Researcher: A charged aspartate sits among oily side chains on a helix of our target, the AP-4 complex subunit sigma-1/sw-like protein from Daphnia. Facing it is a helical minibinder of 78 residues.

The target is: MFRFCAISNLNGEVKFSHYFESVLCAVTNLEREVVQECLNTGDKQGVIKRSDCLAVFKREGILCVVIGAVPSANVNIASDLLHCFAFILTNHLKNKTEMQTVHNKEVIHNILTQMVRGSVLETRISHIPALHDFQMQGGSEY

The starting binder is: MTKLEKLKVIMLDLAKKADEGEYTEDERYAIFPIHQALKFIEEGKEDAVEYLANFAIRVFKRYPRLKEYREKIEKVMN

Modeller: That aspartate is the target's D80. Every structure and change in binding here comes from computation, with nothing measured. Each variant is compared with the parent, the best design up to that point.

Researcher: Does Q to W at position 36 make the binder weaker?

Modeller: No, it is predicted to be stronger, and this variant becomes the parent. On the binder's second helix, Q36 lies against the target's C84 and I88. Tryptophan keeps I88, leaves C84 and reaches Q114 and M115. Its broad ring probably covers this largely nonpolar patch better, despite small contact losses elsewhere.

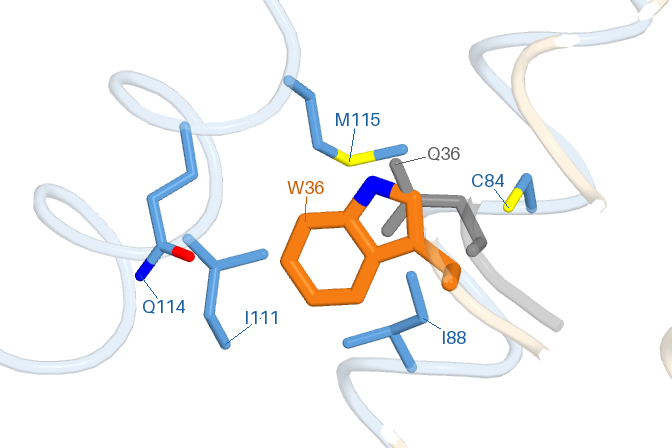
Q to W at position 36 near I88, Q114 and M115, with the old side chain gray, the new one orange and target residues blue. Dashes in these pictures mark polar contacts in a single prediction; the description keeps to bonds found in a majority of the models.

Researcher: Would H to Q at position 35 outcompete the parent?

Modeller: Plausibly not; the predictions look evenly matched, so histidine stays. Both residues touch the target's T123, R124, I125 and I128. Glutamine loses L131 but hydrogen-bonds to the backbone of T123 and R124, perhaps an even trade.

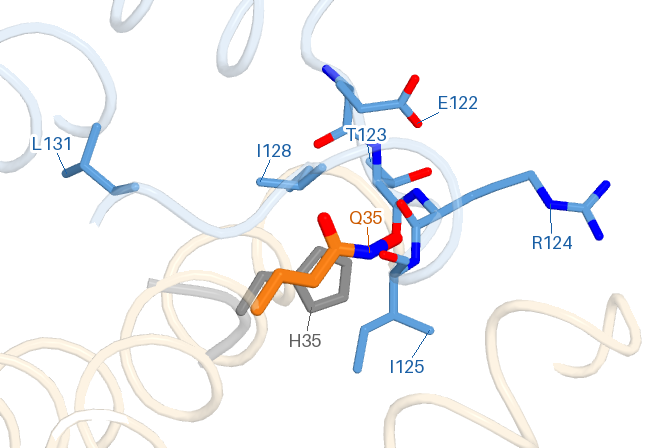
H to Q at position 35, beside the target's T123, R124, I125 and I128.

Researcher: If built, would L to F at position 38 beat the parent?

Modeller: Probably not; it is expected to fall short. This second-helix leucine touches the target's F134, whereas phenylalanine meets I125 instead. Neighbouring binder residues gain contacts, but the bulkier ring may fit less comfortably.

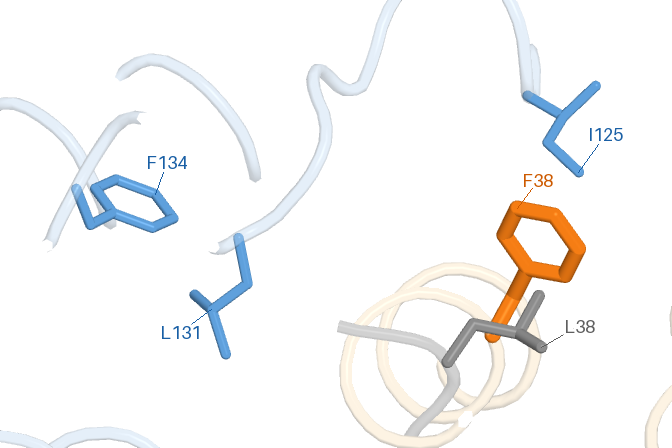
L to F at position 38, with the target's I125, L131 and F134.

Researcher: Is binding preserved with D to S at position 19 plus R to Y at position 62?

Modeller: No, predicted binding falls sharply. In the parent, first-helix D19 touches the target's R124 and hydrogen-bonds to the I125 backbone, while third-helix R62 touches N76 and forms a salt bridge with D80. The variant has no reliable placement, and this pairing cannot tell us which swap is responsible.

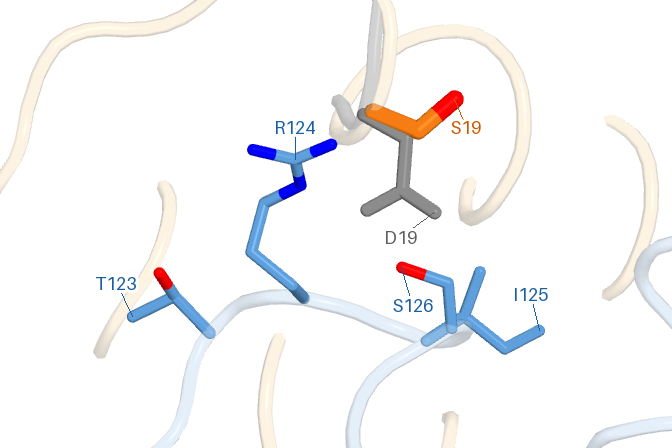
D to S at position 19 near the target's R124 and I125, with the variant overlaid on the parent's pose.

Researcher: Do K to E at position 8 and Y to R at position 29 weaken binding?

Modeller: Yes, the prediction is weaker. Binder position 8 touches the target's F134 either way. On the second helix, Y29 rests on I77, L121 and T123, while arginine retains only L121. Reduced packing could matter, but so could the charge reversal at 8.

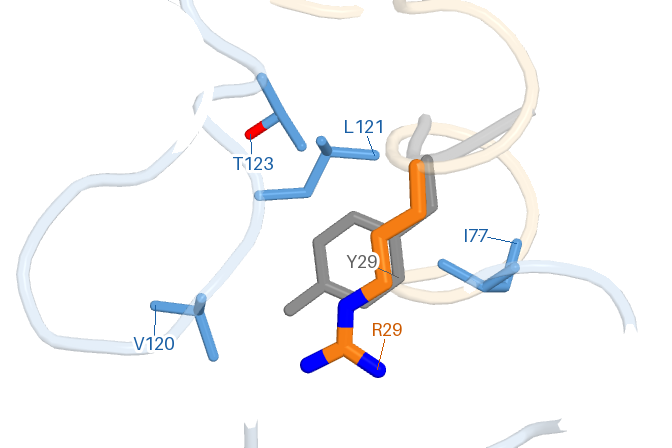
Y to R at position 29, facing the target's I77, L121 and T123.

Researcher: Would K to Q at position 16 with R to N at position 62 outcompete the parent?

Modeller: No, it is predicted to lose badly. Binder position 16 has no lasting target contact before or after. Asparagine at 62, short and neutral, gives up both N76 and the D80 salt bridge, making it the likelier cause.

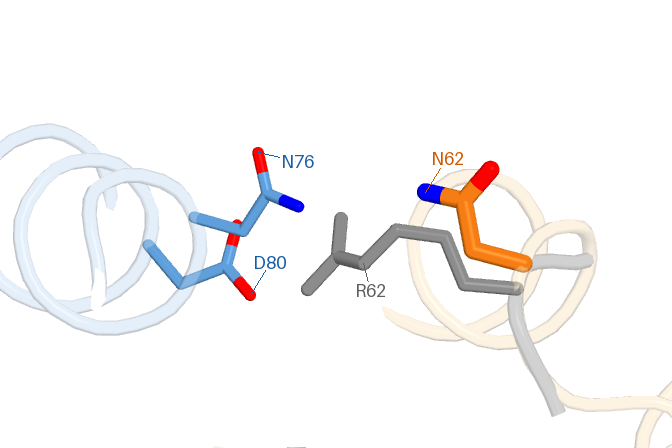
R to N at position 62, near the target's N76 and D80.

Researcher: Assuming we build D to E at position 19, does it beat the parent?

Modeller: Probably not; they are modelled as even. The longer acid leaves the target's R124 and I125 and hydrogen-bonds to the S126 backbone, which may compensate.

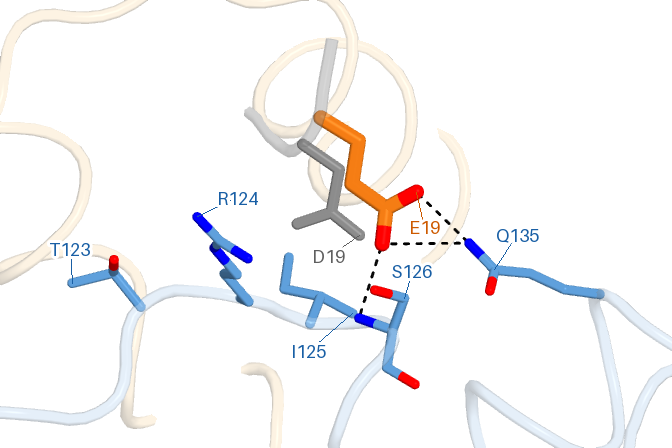
D to E at position 19, alongside the target's R124, I125 and S126.

Researcher: Does binding hold up with D to N at position 19?

Modeller: No, it is reduced in the prediction. Asparagine keeps the packing and hydrogen bond with the target's I125 but loses R124. The binder's H35 also slips off T123 and R124, and its V59 off D80, so the cost may be spread across the interface.

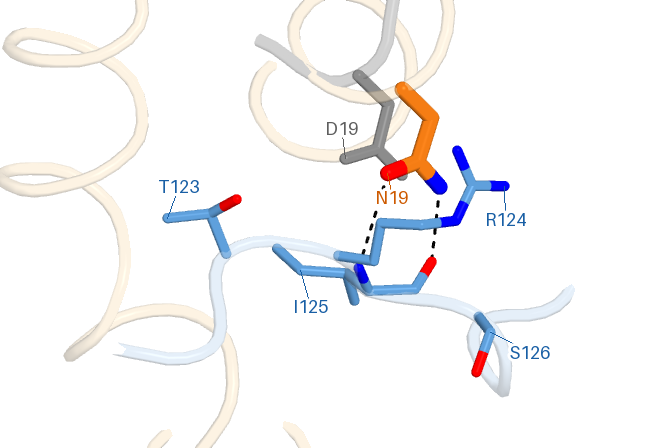
D to N at position 19, with the target's T123, R124 and I125.

Researcher: Does F to L at position 55 make a weaker binder?

Modeller: Yes, weaker as modelled. From the third helix, F55 spans the target's D80, H83 and C84. Leucine no longer reaches D80, which suggests that the ring's breadth is useful.

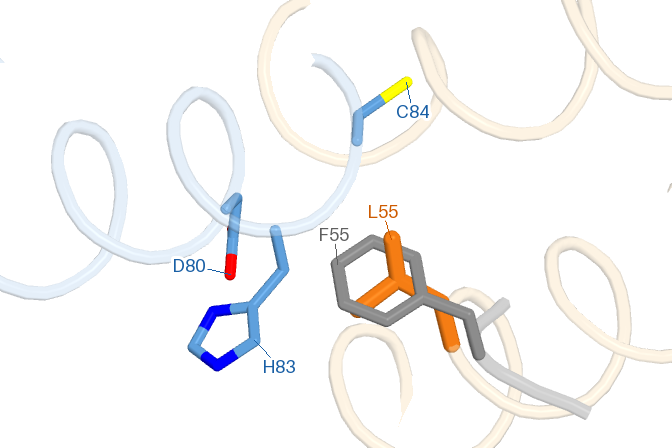
F to L at position 55, against the target's D80, H83 and C84.

Researcher: Would L to E at position 12 win out over the parent?

Modeller: No, it would be expected to lose. This first-helix leucine leans on the target's F134, and glutamate makes no stable contact. A charged group is probably a poor partner for that oily ring.

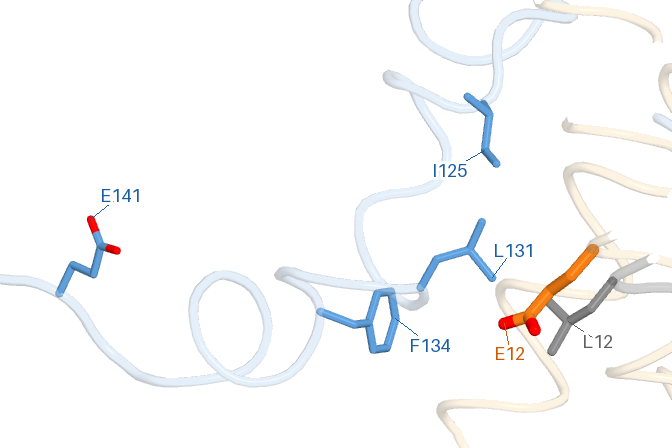
L to E at position 12, near the target's L131 and F134.

Researcher: If we make A to I at position 48, does it beat the parent?

Modeller: Probably not; its predicted binding is lower. On the third helix, A48 touches the target's F87. Isoleucine adds N91, but the binder's L52 loses F87, as though the extra bulk props the helices apart.

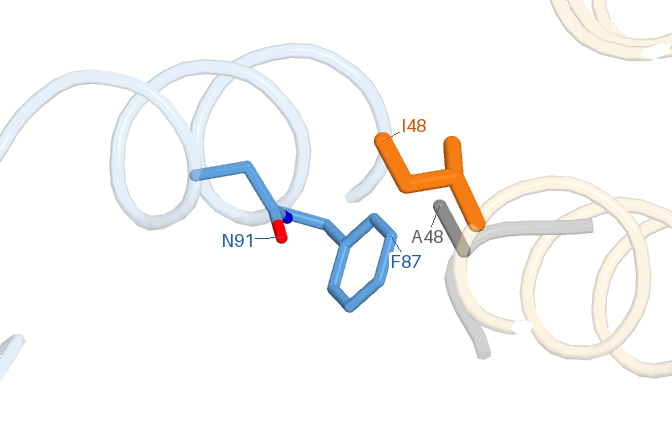
A to I at position 48, beside the target's F87 and N91.

Researcher: Is binding preserved with Y to P at position 51?

Modeller: No, computed binding drops. Both residues touch the target's F87, but proline lacks the aromatic ring and the backbone hydrogen a helix uses, so it may distort the binder's third helix.

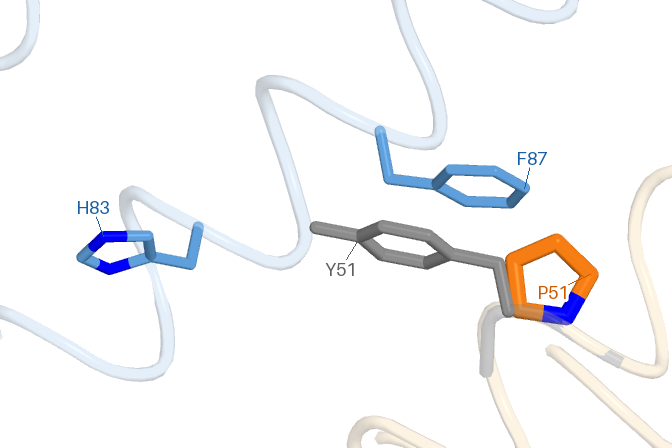
Y to P at position 51, with the target's H83 and F87.

Researcher: Does D to Y at position 19 weaken the binder?

Modeller: No, predicted binding is about unchanged, and aspartate stays. Tyrosine rests on the target's I125 without the hydrogen bond or the R124 contact. A negative charge therefore seems dispensable, and these contacts don't readily explain why asparagine fares worse.

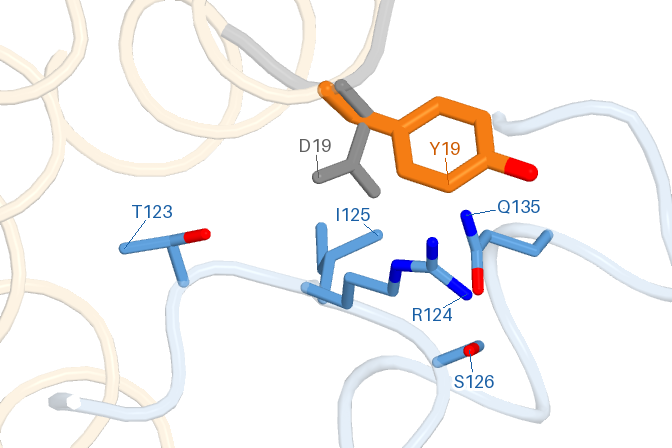
D to Y at position 19, near the target's R124 and I125.

Researcher: Would R to K at position 28 with Y to E at position 29 outcompete the parent?

Modeller: Plausibly not; the computation has them level, so neither is kept. Lysine touches the target's T123 as arginine does. Glutamate loses T123 but holds I77 and L121, presumably through its carbon chain. A ring at 29 appears optional, at least in this pairing.

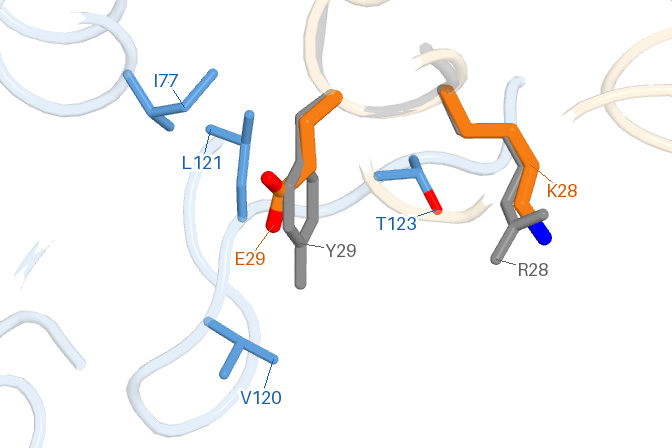
Y to E at position 29 and R to K at position 28, by the target's I77, L121 and T123.

Researcher: Once built, would R to L at position 62 beat the parent?

Modeller: Probably not; it is predicted to fall far short. Leucine cannot replace the salt bridge to the target's D80, and no dependable bound arrangement emerges. With only one swap, the loss traces to position 62.

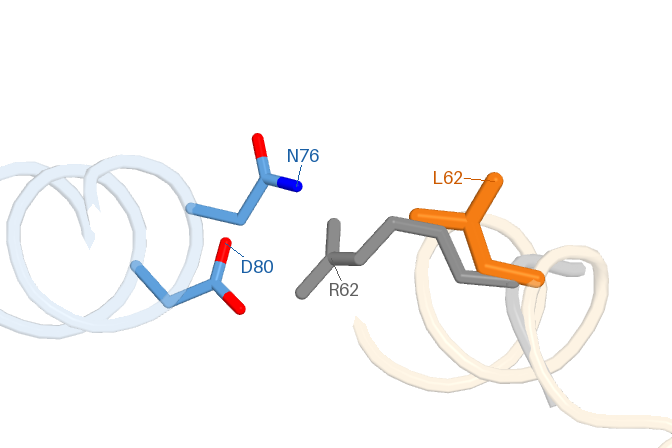
R to L at position 62, opposite the target's N76 and D80.

Researcher: Is binding maintained with L to A at position 12?

Modeller: No, it is expected to decline. Alanine, like glutamate, loses the target's F134. Being nonpolar is apparently not enough without the length to reach.

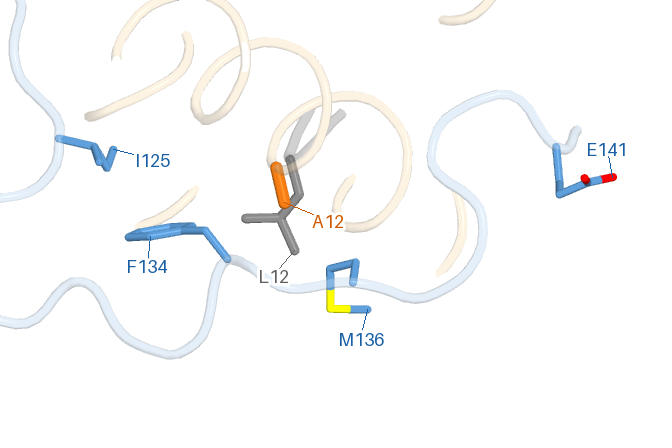
L to A at position 12, with the target's I125 and F134.

Researcher: Do F to Y at position 40 and E to W at position 42 make binding weaker?

Modeller: No, stronger by prediction, and this becomes the parent. Both lie on the second helix. F40 only grazes the target's I88 and N91, and tyrosine also brushes H92. At 42, tryptophan takes over glutamate's contact with F134. Pairing two aromatic rings could explain the gain, but neither swap is tested alone.

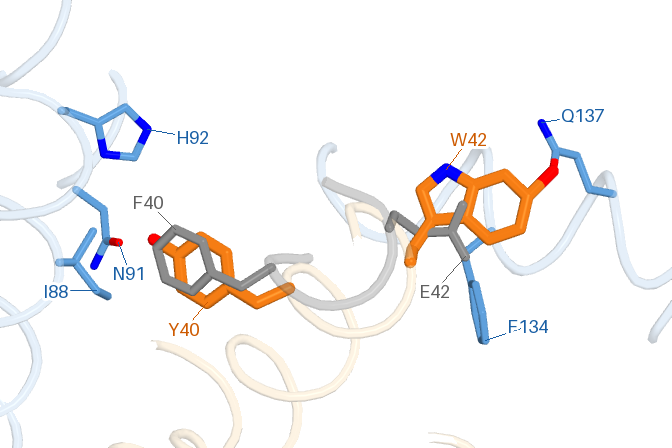
F to Y at position 40 and E to W at position 42, near the target's I88, N91, H92 and F134.

Researcher: Would R to W at position 62 outcompete this parent?

Modeller: No, it loses heavily in the prediction. Tryptophan touches the target's N76 and I77 but forfeits the D80 salt bridge. The binder shifts, and its Y29 moves from I77 and L121 to L81 and V116. Bulk seems no substitute for the charge.

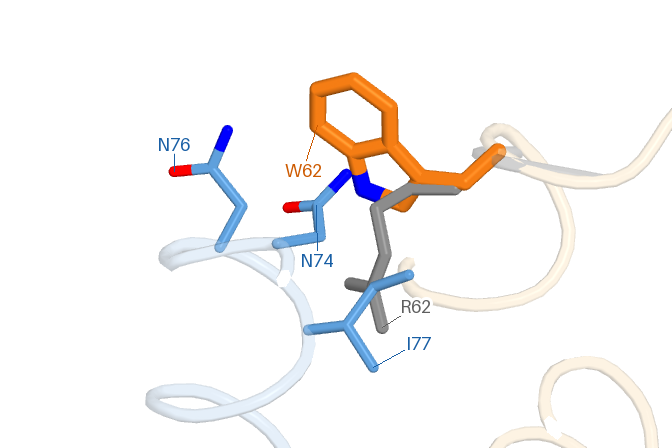
R to W at position 62 near the target's N76 and I77, with the parent overlaid on the new pose.

Researcher: Assuming we build V to E at position 9 with A to K at position 48, does it beat the parent?

Modeller: Probably not; it is modelled as weaker. Neither residue at binder position 9 stays in contact with the target. Lysine at 48 keeps F87 and adds N91, as isoleucine does. Crowding is again plausible, though the swap at 9 may contribute.

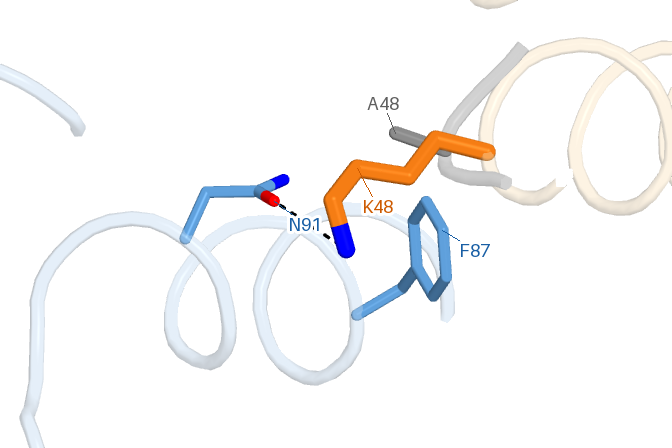
A to K at position 48, facing the target's F87 and N91.

Researcher: Which design is best overall?

Modeller: The one combining Q to W at position 36, F to Y at position 40 and E to W at position 42. It is predicted to bind better than the start, with a confidently modelled interface.

Its sequence is: MTKLEKLKVIMLDLAKKADEGEYTEDERYAIFPIHWALKYIWEGKEDAVEYLANFAIRVFKRYPRLKEYREKIEKVMN

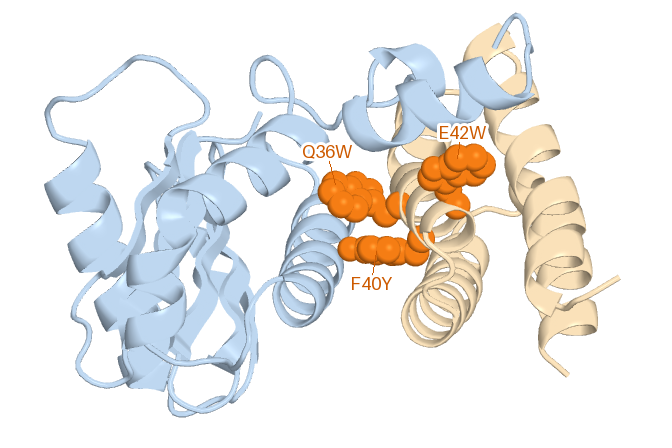
The final complex, with the target pale blue, the binder pale orange and the changed side chains as orange spheres.

Researcher: What does this target want from a binder?

Modeller: Above all, the predictions favor arginine at binder position 62, paired with the target's D80. They favor large rings at 36, over I88, Q114 and M115, and at 55, across D80, H83 and C84. The binder's F32 also lies over L81, C84, M115 and L121, though no variant tests it.

Around the target's F134 and L131, they favor leucines at binder positions 12 and 38, and W42 when accompanied by Y40. Against F87, they favor a small alanine at 48 and tyrosine at 51. Binder positions 19, 29 and 35, along the target's loop, tolerate some alternatives without a predicted gain. The swaps to avoid are those that remove R62, shrink L12 or F55, put a charge at 12, enlarge 38 or 48, or introduce asparagine at 19 or proline at 51.